The target was a bacterial ParE-like toxin domain-containing protein, and the sequence used may represent only one domain of it.

Target sequence: MKSHLTDDFFECFAKLPERIKKLARENYKLWAENPYHPSLSFKRGGKKYPAYSARVGLGWRVLGFRDEDTIVWFWIGSHSEYERMIKGL

Starting nanobody (VHH) sequence: EVQLVESGGGLVQPGGSLRLSCAASGRSFNIRDMGWFRQAPGKGRELVASIFWDEDFTYYPDSVEGRFTISRDNAKRMVYLQMNSLRAEDTAVYYCAAHGRESPLGYEDYWGQGTQVTVSS

Backbone model:
């Protein structure tokens, strides 16, 4: 599966605690090897749009829009922010 | 099979304190991180504290930072949440959660059944 990271993603990423940045990089490598690894919980979360999520530890999530075999990661943040965002997607 | 068992919930006055405990069991369960979520009626689950099992990293959202402290006892496979200066808005069901590996299959999330915390005069 191909992926891209948006400028908005990097803006969100910069706000993360440093340890969570490290975990996010580790999980990206895992996702690139196997998007369906159970620890990632890579799945569709959005109703209106093809928004997919994956986990970064217990309390953090990443969001991307998927088109066929390509995903565009546009956001990363806390679980509570994720729940607010997913309601509009 | 992994089981998480919470205890310590109850009724407390504003400004009071409670300590929640969570015991993790399971023969081949390798914990990566654990934490506490809470859910008030009509709301989603909110992370209130997390701790990595093999390193000194903790996280708190702004809403509880300075008031809540997570700690762990690796030998007893316990995690604790010390909640101080409790407010009415802290009223929720509190869930222990763990991210870890029970078998060679991979990592999964595990949840306790929840314990009620009520902050009321």
């Amino acid at each position: 599966m191909k992926s891209h990271l948006t400028d908005d993603f990097f803006e969100c990423f910069a706000k993360l605690p440093e340890r969570i940045k490290k975990l996010a990089r580790e999980n990206y490598k895992l996702w690139a090897e196997n998007p369906y690894h159970p620890s990632l919980s890579f799945k569709r979360g959005g109703k209106k749009y093809p928004a997919y999520s994956a986990r970064v530890g217990l309390g953090w999530r990443v969001l991307g829009f998927r088109d066929e075999d390509t995903i565009v990661w546009f956001w990363i943040g806390s679980h509570s922010e994720y729940e607010r965002m997913i309601k509009g997607l | 099979e992994v089981q998480l068992v919470e205890s310590g919930g109850g009724l407390v006055q504003p400004g009071g304190s409670l300590r929640l405990s969570c015991a993790a069991s399971g023969r081949s369960f390798n914990i990566r991180d654990m934490g506490w979520f809470r859910q008030a009626p009509g709301k989603g689950r909110e992370l209130v504290a997390s701790i990595f099992w093999d390193e000194d990293f903790t996280y708190y959202p702004d809403s509880v930072e300075g008031r809540f402290t997570i700690s762990r006892d690796n030998a007893k496979r316990m995690v604790y949440l010390q909640m101080n200066s409790l407010r009415a808005e802290d009223t929720a069901v509190y869930y222990c959660a763990a991210h870890g590996r029970e078998s060679p299959l991979g990592y999964e999330d595990y949840w306790g059944q929840g314990t009620q915390v009520t902050v009321s005069s």

The site comprised the target's G57–G59 loop, the strand residues R55 and W60, and the largely helical patches P17/R19/I20/L23, H37/P38/S39 and H79/S80/E83. Numbering is sequential along each chain rather than by an antibody scheme, and residues below belong to the binder unless assigned to the target.

All structures and effects on binding were computed, not measured. Each design was made from, and compared with, the best sequence so far, termed the parent sequence.

## Design 1: Y59->I

Y59 in CDR2 lay against target P17 and W60. Its mutation to isoleucine was predicted to impair binding and was not kept. No reliable binding pose emerged, so new contacts could not be assigned. Proline and tryptophan both pair well with aromatic rings, which a short, branched side chain probably could not imitate.

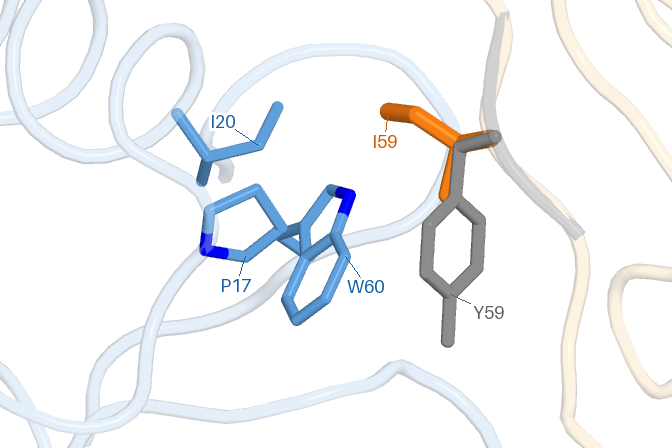
Y59->I overlaid on the parent pose, with the old side chain in gray, the new one in orange and target P17, I20 and W60 in blue. Only one of the repeated predictions is pictured each time, with dashes for its possible hydrogen bonds; the description keeps to bonds found in a majority of the models.

## Design 2: L105->P

L105 in CDR3 had no persistent contact with the target. Proline left predicted binding essentially unchanged, and the parent sequence was retained. P105 met target H37, while R32 reached target L23 and formed a salt bridge with target E26. These gains may have been offset because R32 approached the like-charged target R19, with which F57 lost contact.

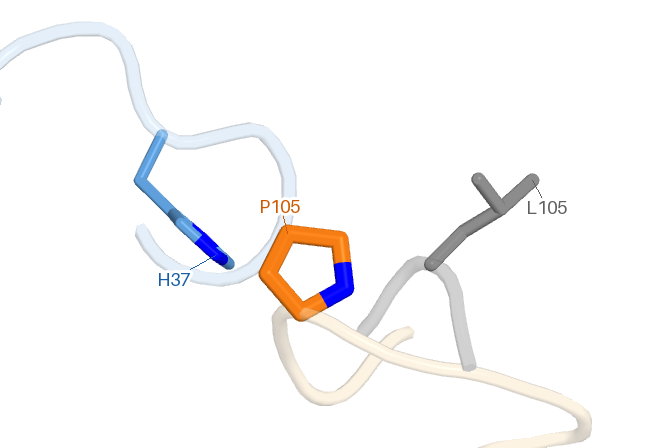
L105->P beside target H37, with the parent binder overlaid on the new pose.

## Design 3: D33->E

D33 in CDR1 rested against target L58 and hydrogen-bonded to its backbone. Glutamate was predicted to stabilize the complex and was carried forward. E33 preserved both interactions, and A97 in CDR3 now also met target L58. The extra methylene may have let the carboxylate hold the backbone while the leucine settled more snugly against the binder.

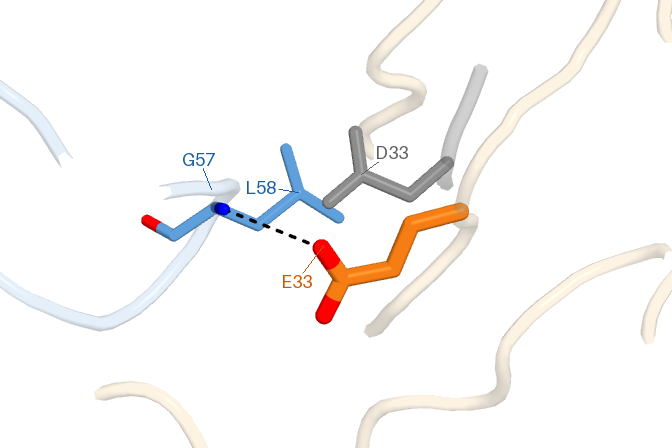
D33->E with target G57 and L58.

## Design 4: D109->N

D109 in CDR3 formed a salt bridge with target R55. With the neutral amide in its place, the nanobody was more likely to bind, by the model, and this became the parent sequence. N109 only grazed target R55, G57 and L58, while H99 gained contact with target G57. One possible explanation is that shielding a carboxylate from water here cost more than the salt bridge returned.

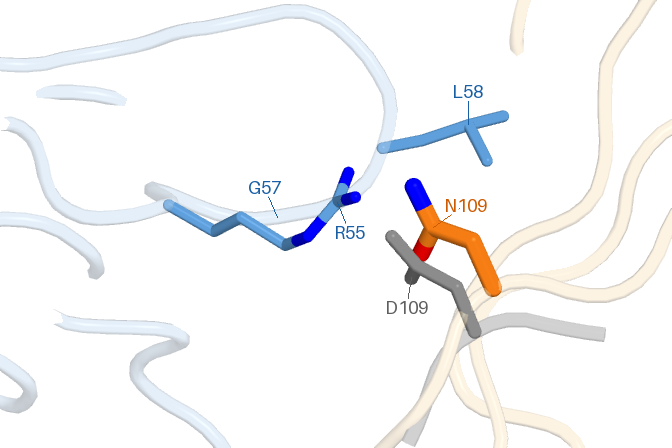
D109->N with target R55, G57 and L58.

## Design 5: R32->E, R101->I, G106->L, Y107->A

R32 in CDR1 lightly touched target L23. In CDR3, R101 had no stable contact, G106 grazed target H37 and S39, and the Y107 backbone hydrogen-bonded to target S39. Together, the mutations were expected to hurt binding, and none was kept. E32, I101 and L106 made no lasting contacts, A107 only brushed target S39, and A97 parted from target L58. The lost hydrogen bond may have contributed, but the individual effects could not be separated.

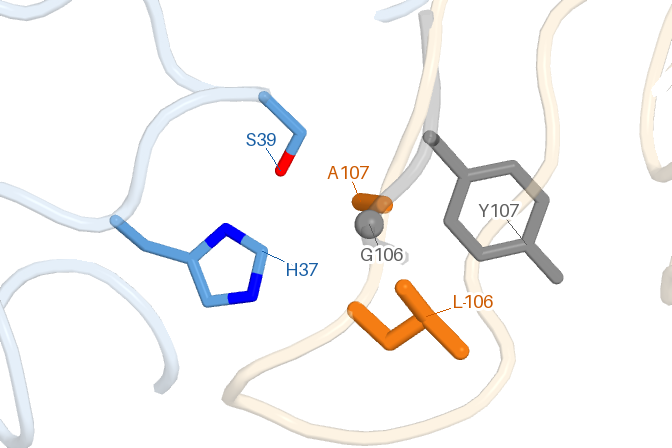
Y107->A and G106->L with target H37 and S39.

## Design 6: H99->R

H99 in CDR3 sat against target G57 and L58. Arginine was predicted to improve binding and entered the parent sequence. R99 kept these contacts and added a hydrogen bond to the backbone of target S39, although F52 lost contact with target I20. The reach and hydrogen-bonding capacity of the guanidinium group apparently outweighed its closeness to the positively charged target R55.

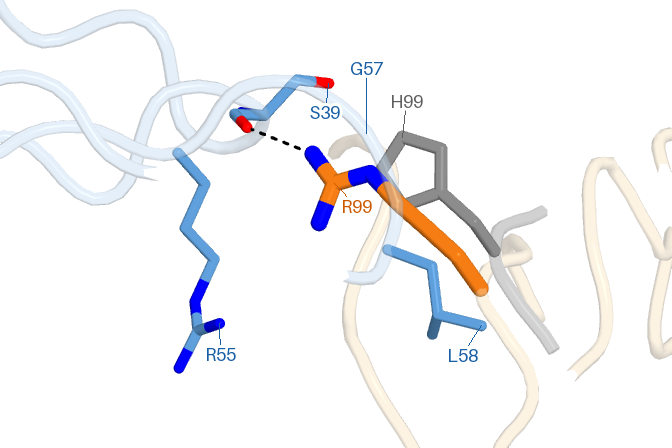
H99->R with target S39, R55, G57 and L58.

## Design 7: F57->L

F57 in CDR2 covered target P17, R19 and I20. Leucine was predicted to destabilize the complex severely and was discarded. L57 reached only target R19. Farther away, A97 lost target L58, and R99 and Y107 lost their hydrogen bonds to target S39. In this background, removing the ring seems to have disturbed the seating of the whole binder.

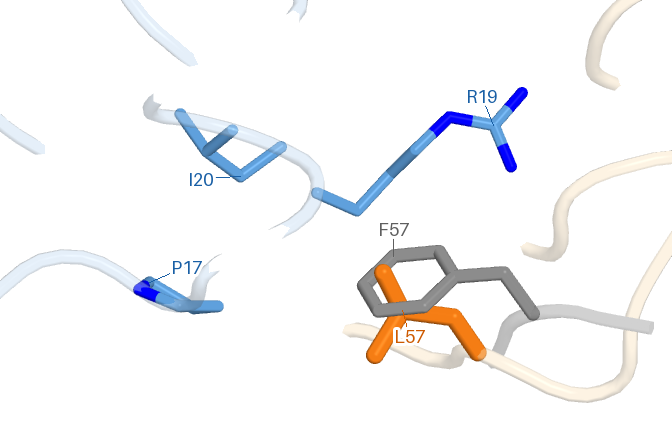
F57->L with target P17, R19 and I20.

## Design 8: Y107->A

Y107, whose backbone hydrogen-bonded to target S39, was now mutated alone. The alanine variant was less likely to bind, by the model, so tyrosine stayed. The A107 backbone bonded to target R55 instead, and R99 lost its bond to target S39. The larger side chain may have helped to position the CDR3 main chain against that serine.

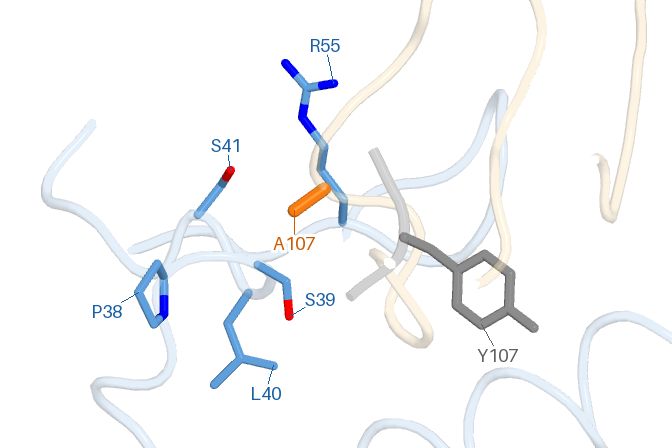
Y107->A with target P38, S39, L40, S41 and R55, the parent binder being overlaid on the new pose.

## Design 9: F29->D

F29 in CDR1 made no sustained contact with the target. Aspartate was expected to hurt binding and was not adopted. D29 also stayed clear of the target, yet the bonds from R99 and Y107 to target S39 disappeared. No direct contact explained this. A phenylalanine in this part of CDR1 often anchors the loop to the nanobody core, so a charge may have altered loop conformations.

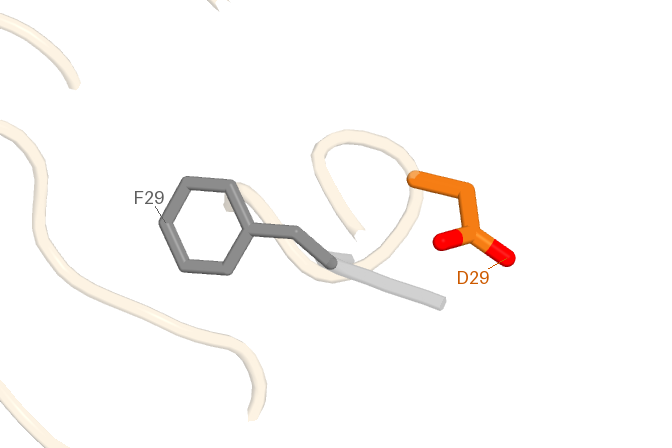
F29->D with the parent binder overlaid on the new pose and no target residue near enough to be drawn.

## Design 10: S50->R, F57->L, Y59->K, L105->I

In CDR2, S50 grazed target L58, F57 covered target P17, R19 and I20, and Y59 lay against target P17 and W60. L105 in CDR3 brushed target H37 and P38. The combination was predicted to impair binding greatly, and the parent sequence stood. The model could not place this variant reliably. Removing aromatic rings while adding positive charges near target R19 and L58 was a plausible cause, and F57->L had already been unfavorable alone.

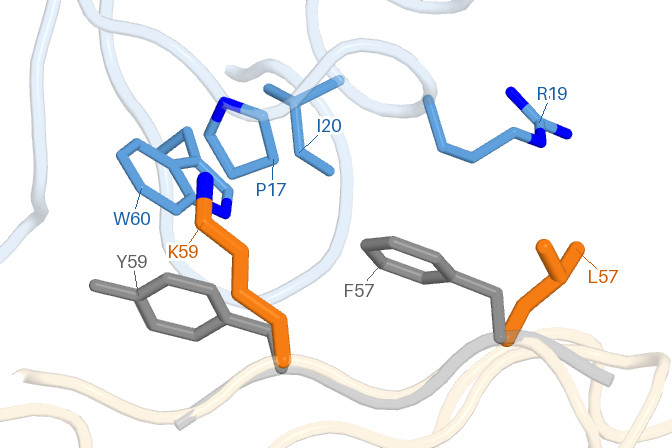
F57->L and Y59->K overlaid on the parent pose, with target P17, R19, I20 and W60.

## Design 11: E55->D, F57->D, L105->G, G106->Y

In CDR2, E55 formed a salt bridge with target R19, and F57 contacted target P17, R19 and I20. In CDR3, L105 skimmed target H37 and P38, and G106 skimmed target S39. This set was expected to help binding, and all four mutations were carried forward.

D55 maintained the salt bridge, D57 lay against target R19, and G105 had no lasting contact. Y106 spread across target H37, P38 and S39, while framework F37 gained target G59 and F52 gained target I20 and L23. The new aromatic contacts, together with another acid beside the target arginine, may have compensated for the loss of F57, although no mutation could be credited individually.

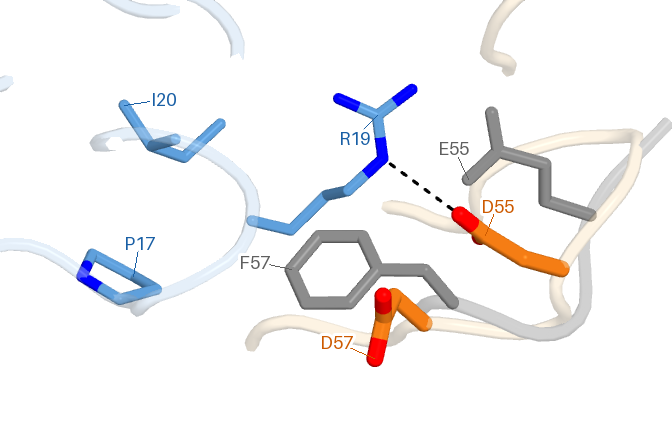
F57->D and E55->D with target P17, R19 and I20.

## Design 12: E33->F, R99->L, Y106->K, Y107->F

E33 hydrogen-bonded to the backbone of target L58. R99 bonded to that of target S39 and lay along target R55, G57 and L58. Y106 covered target H37–S39, and Y107 met target S39 through packing and a main-chain hydrogen bond. By the model, the variant was far less likely to bind, and it was dropped. It yielded no dependable pose. F33 and L99 cannot form side-chain hydrogen bonds and K106 lacks a ring, any of which could have mattered.

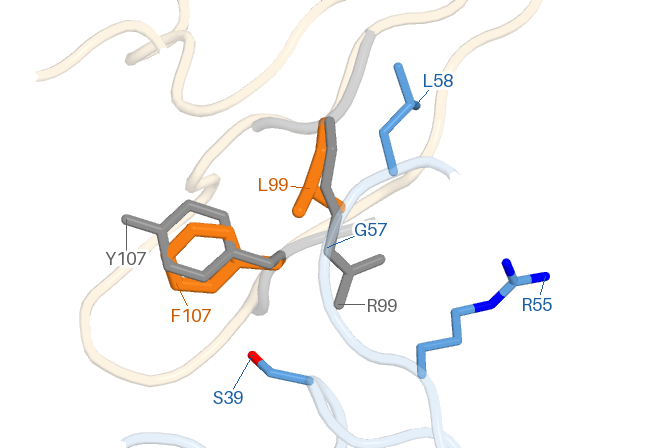
R99->L and Y107->F overlaid on the parent pose, with target S39, R55, G57 and L58.

## Design 13: W53->R, D55->S, P104->R, Y107->S

Neither W53 in CDR2 nor P104 in CDR3 engaged the target consistently, whereas D55 paired with target R19 and Y107 contacted target S39. The mutations were predicted to destabilize the complex and were not retained. Neither new arginine found a target partner, and S55 replaced the salt bridge with a hydrogen bond. S107 kept the main-chain bond to target S39 but not the packing, and N109 lost a bond that it made in the parent to the backbone of target L58. Several modest losses probably accumulated.

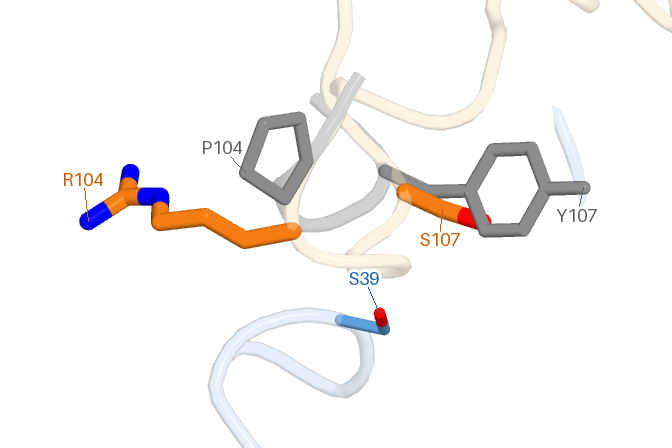
Y107->S and P104->R with target S39.

## Design 14: E33->W

E33 lay against target L58 and hydrogen-bonded to its backbone. A large impairment of binding was predicted for tryptophan, so glutamate remained. The complex could not be modelled with confidence. Both acids tried here had bonded to the target backbone, whereas the indole cannot accept a hydrogen bond as they do and was probably too bulky.

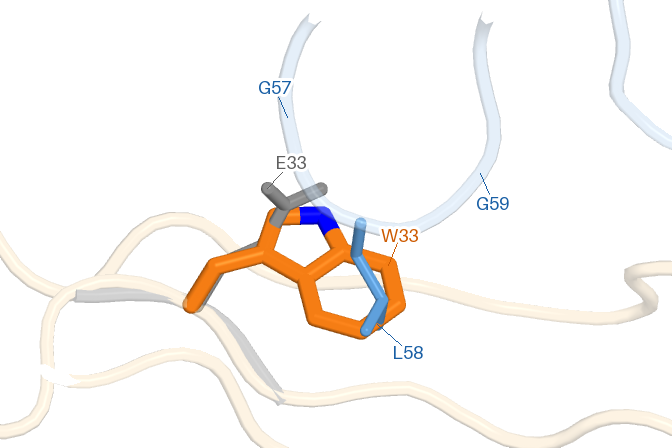
E33->W overlaid on the parent pose, with target G57, L58 and G59.

## Design 15: F52->L

F52 in CDR2 spanned R19, I20 and L23 on a target helix. Leucine was expected to hurt binding substantially and was rejected. L52 contacted only target R19, which exchanged its salt bridge with D55 for one with E33 and a hydrogen bond with S50. These polar contacts apparently could not replace the ring's coverage of the hydrophobic helix face.

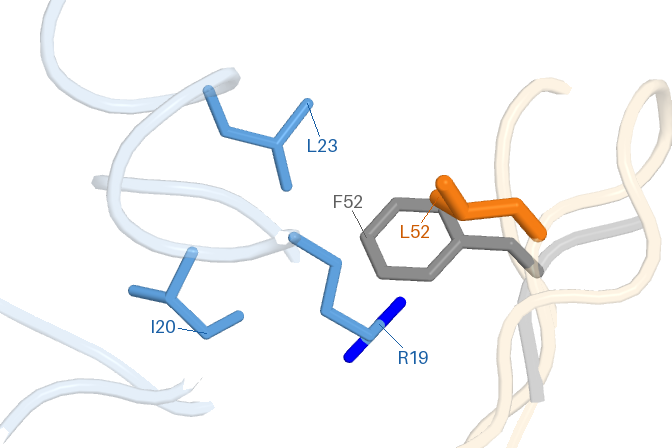
F52->L with target R19, I20 and L23.

## Design 16: R99->K

R99 ran along target R55, G57 and L58 and hydrogen-bonded to the backbone of target S39. Lysine was predicted to destabilize the complex markedly, and arginine was kept. K99 contacted only target G57. In addition, Y107 no longer packed against target S39, and N109 lost its bond to the backbone of target L58. Because the charge was conserved, the benefit of arginine probably came from its flat shape and hydrogen-bonding geometry.

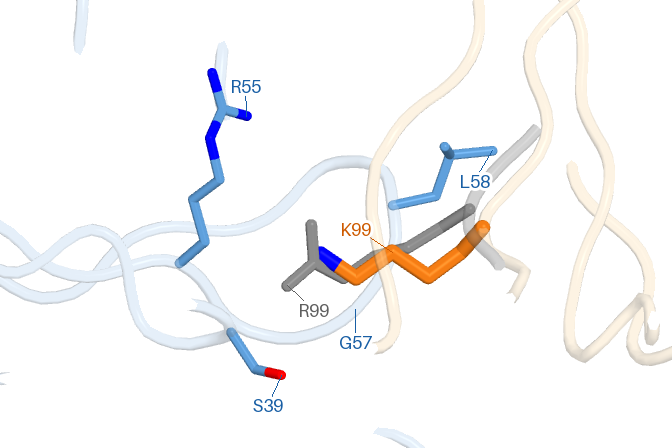
R99->K with target S39, R55, G57 and L58.

## Design 17: G35->P, F52->W, D57->L, Y107->Q

G35 in CDR1 grazed target L58, F52 spanned target R19, I20 and L23, D57 lay against target R19, and Y107 engaged target S39. The model made this variant much less likely to bind, leaving the parent sequence unchanged. Without a trustworthy pose, contacts could not identify the cause. Proline may have distorted the backbone, or tryptophan may have crowded the target helix.

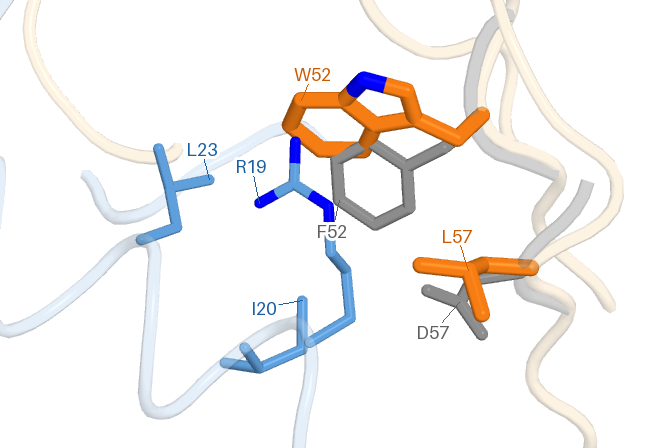
F52->W and D57->L overlaid on the parent pose, with target R19, I20 and L23.

## Design 18: G35->Y

G35 made only marginal contact with target L58. Tyrosine was predicted to impair binding strongly and was not kept. No well-defined complex was obtained. The absence of a side chain here probably left room for target L58, which a tyrosine ring would have obstructed.

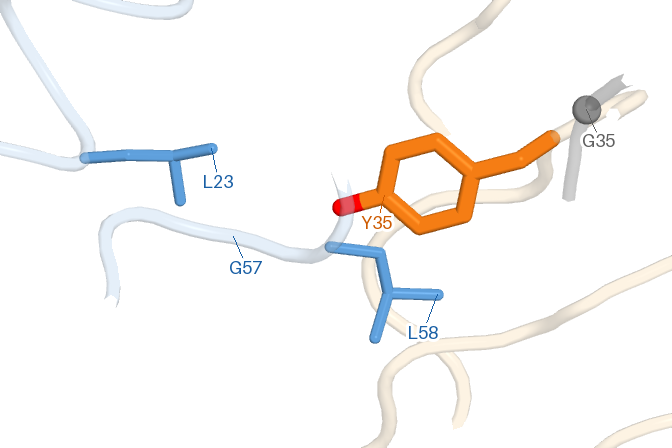
G35->Y overlaid on the parent pose, with target L23, G57 and L58.

## Final sequence and interface preferences

Design 11 was the best overall, carrying D33->E, E55->D, F57->D, H99->R, L105->G, G106->Y and D109->N. It was predicted to be far more likely to bind than the starting nanobody, and its interface was modelled with confidence.

Final sequence: EVQLVESGGGLVQPGGSLRLSCAASGRSFNIREMGWFRQAPGKGRELVASIFWDDDDTYYPDSVEGRFTISRDNAKRMVYLQMNSLRAEDTAVYYCAARGRESPGYYENYWGQGTQVTVSS

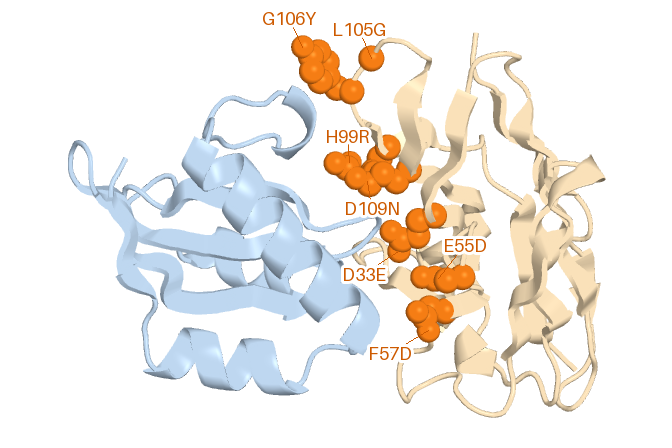
The final complex, with the target in pale blue, the binder in pale orange and side chains that differ from the start as orange spheres.

The predictions favored a binder that enclosed target L58 and hydrogen-bonded to its backbone. Glutamate at position 33 and a neutral amide at 109 supplied those bonds, F37, A97 and R99 provided packing, and G35 appeared to leave the necessary space. Arginine at 99, preferred over histidine and lysine, linked this region to target S39, where Y107 also bound and Y106 covered target H37–S39. Framework F37 and R45, which were never varied, reached target H79 and E83, respectively.

In CDR2, the predictions favored aromatic rings at 52, against target I20 and L23, and at 59, against target P17 and W60. Acids at 55 and 57 suited target R19, although D57 was assessed only alongside other mutations. The changes to avoid, by the model, were bulky rings at 33 or 35, aliphatic replacements at 52, 57 or 59, truncation of Y107 to alanine, and an acid in place of F29, even though that residue lay outside the interface.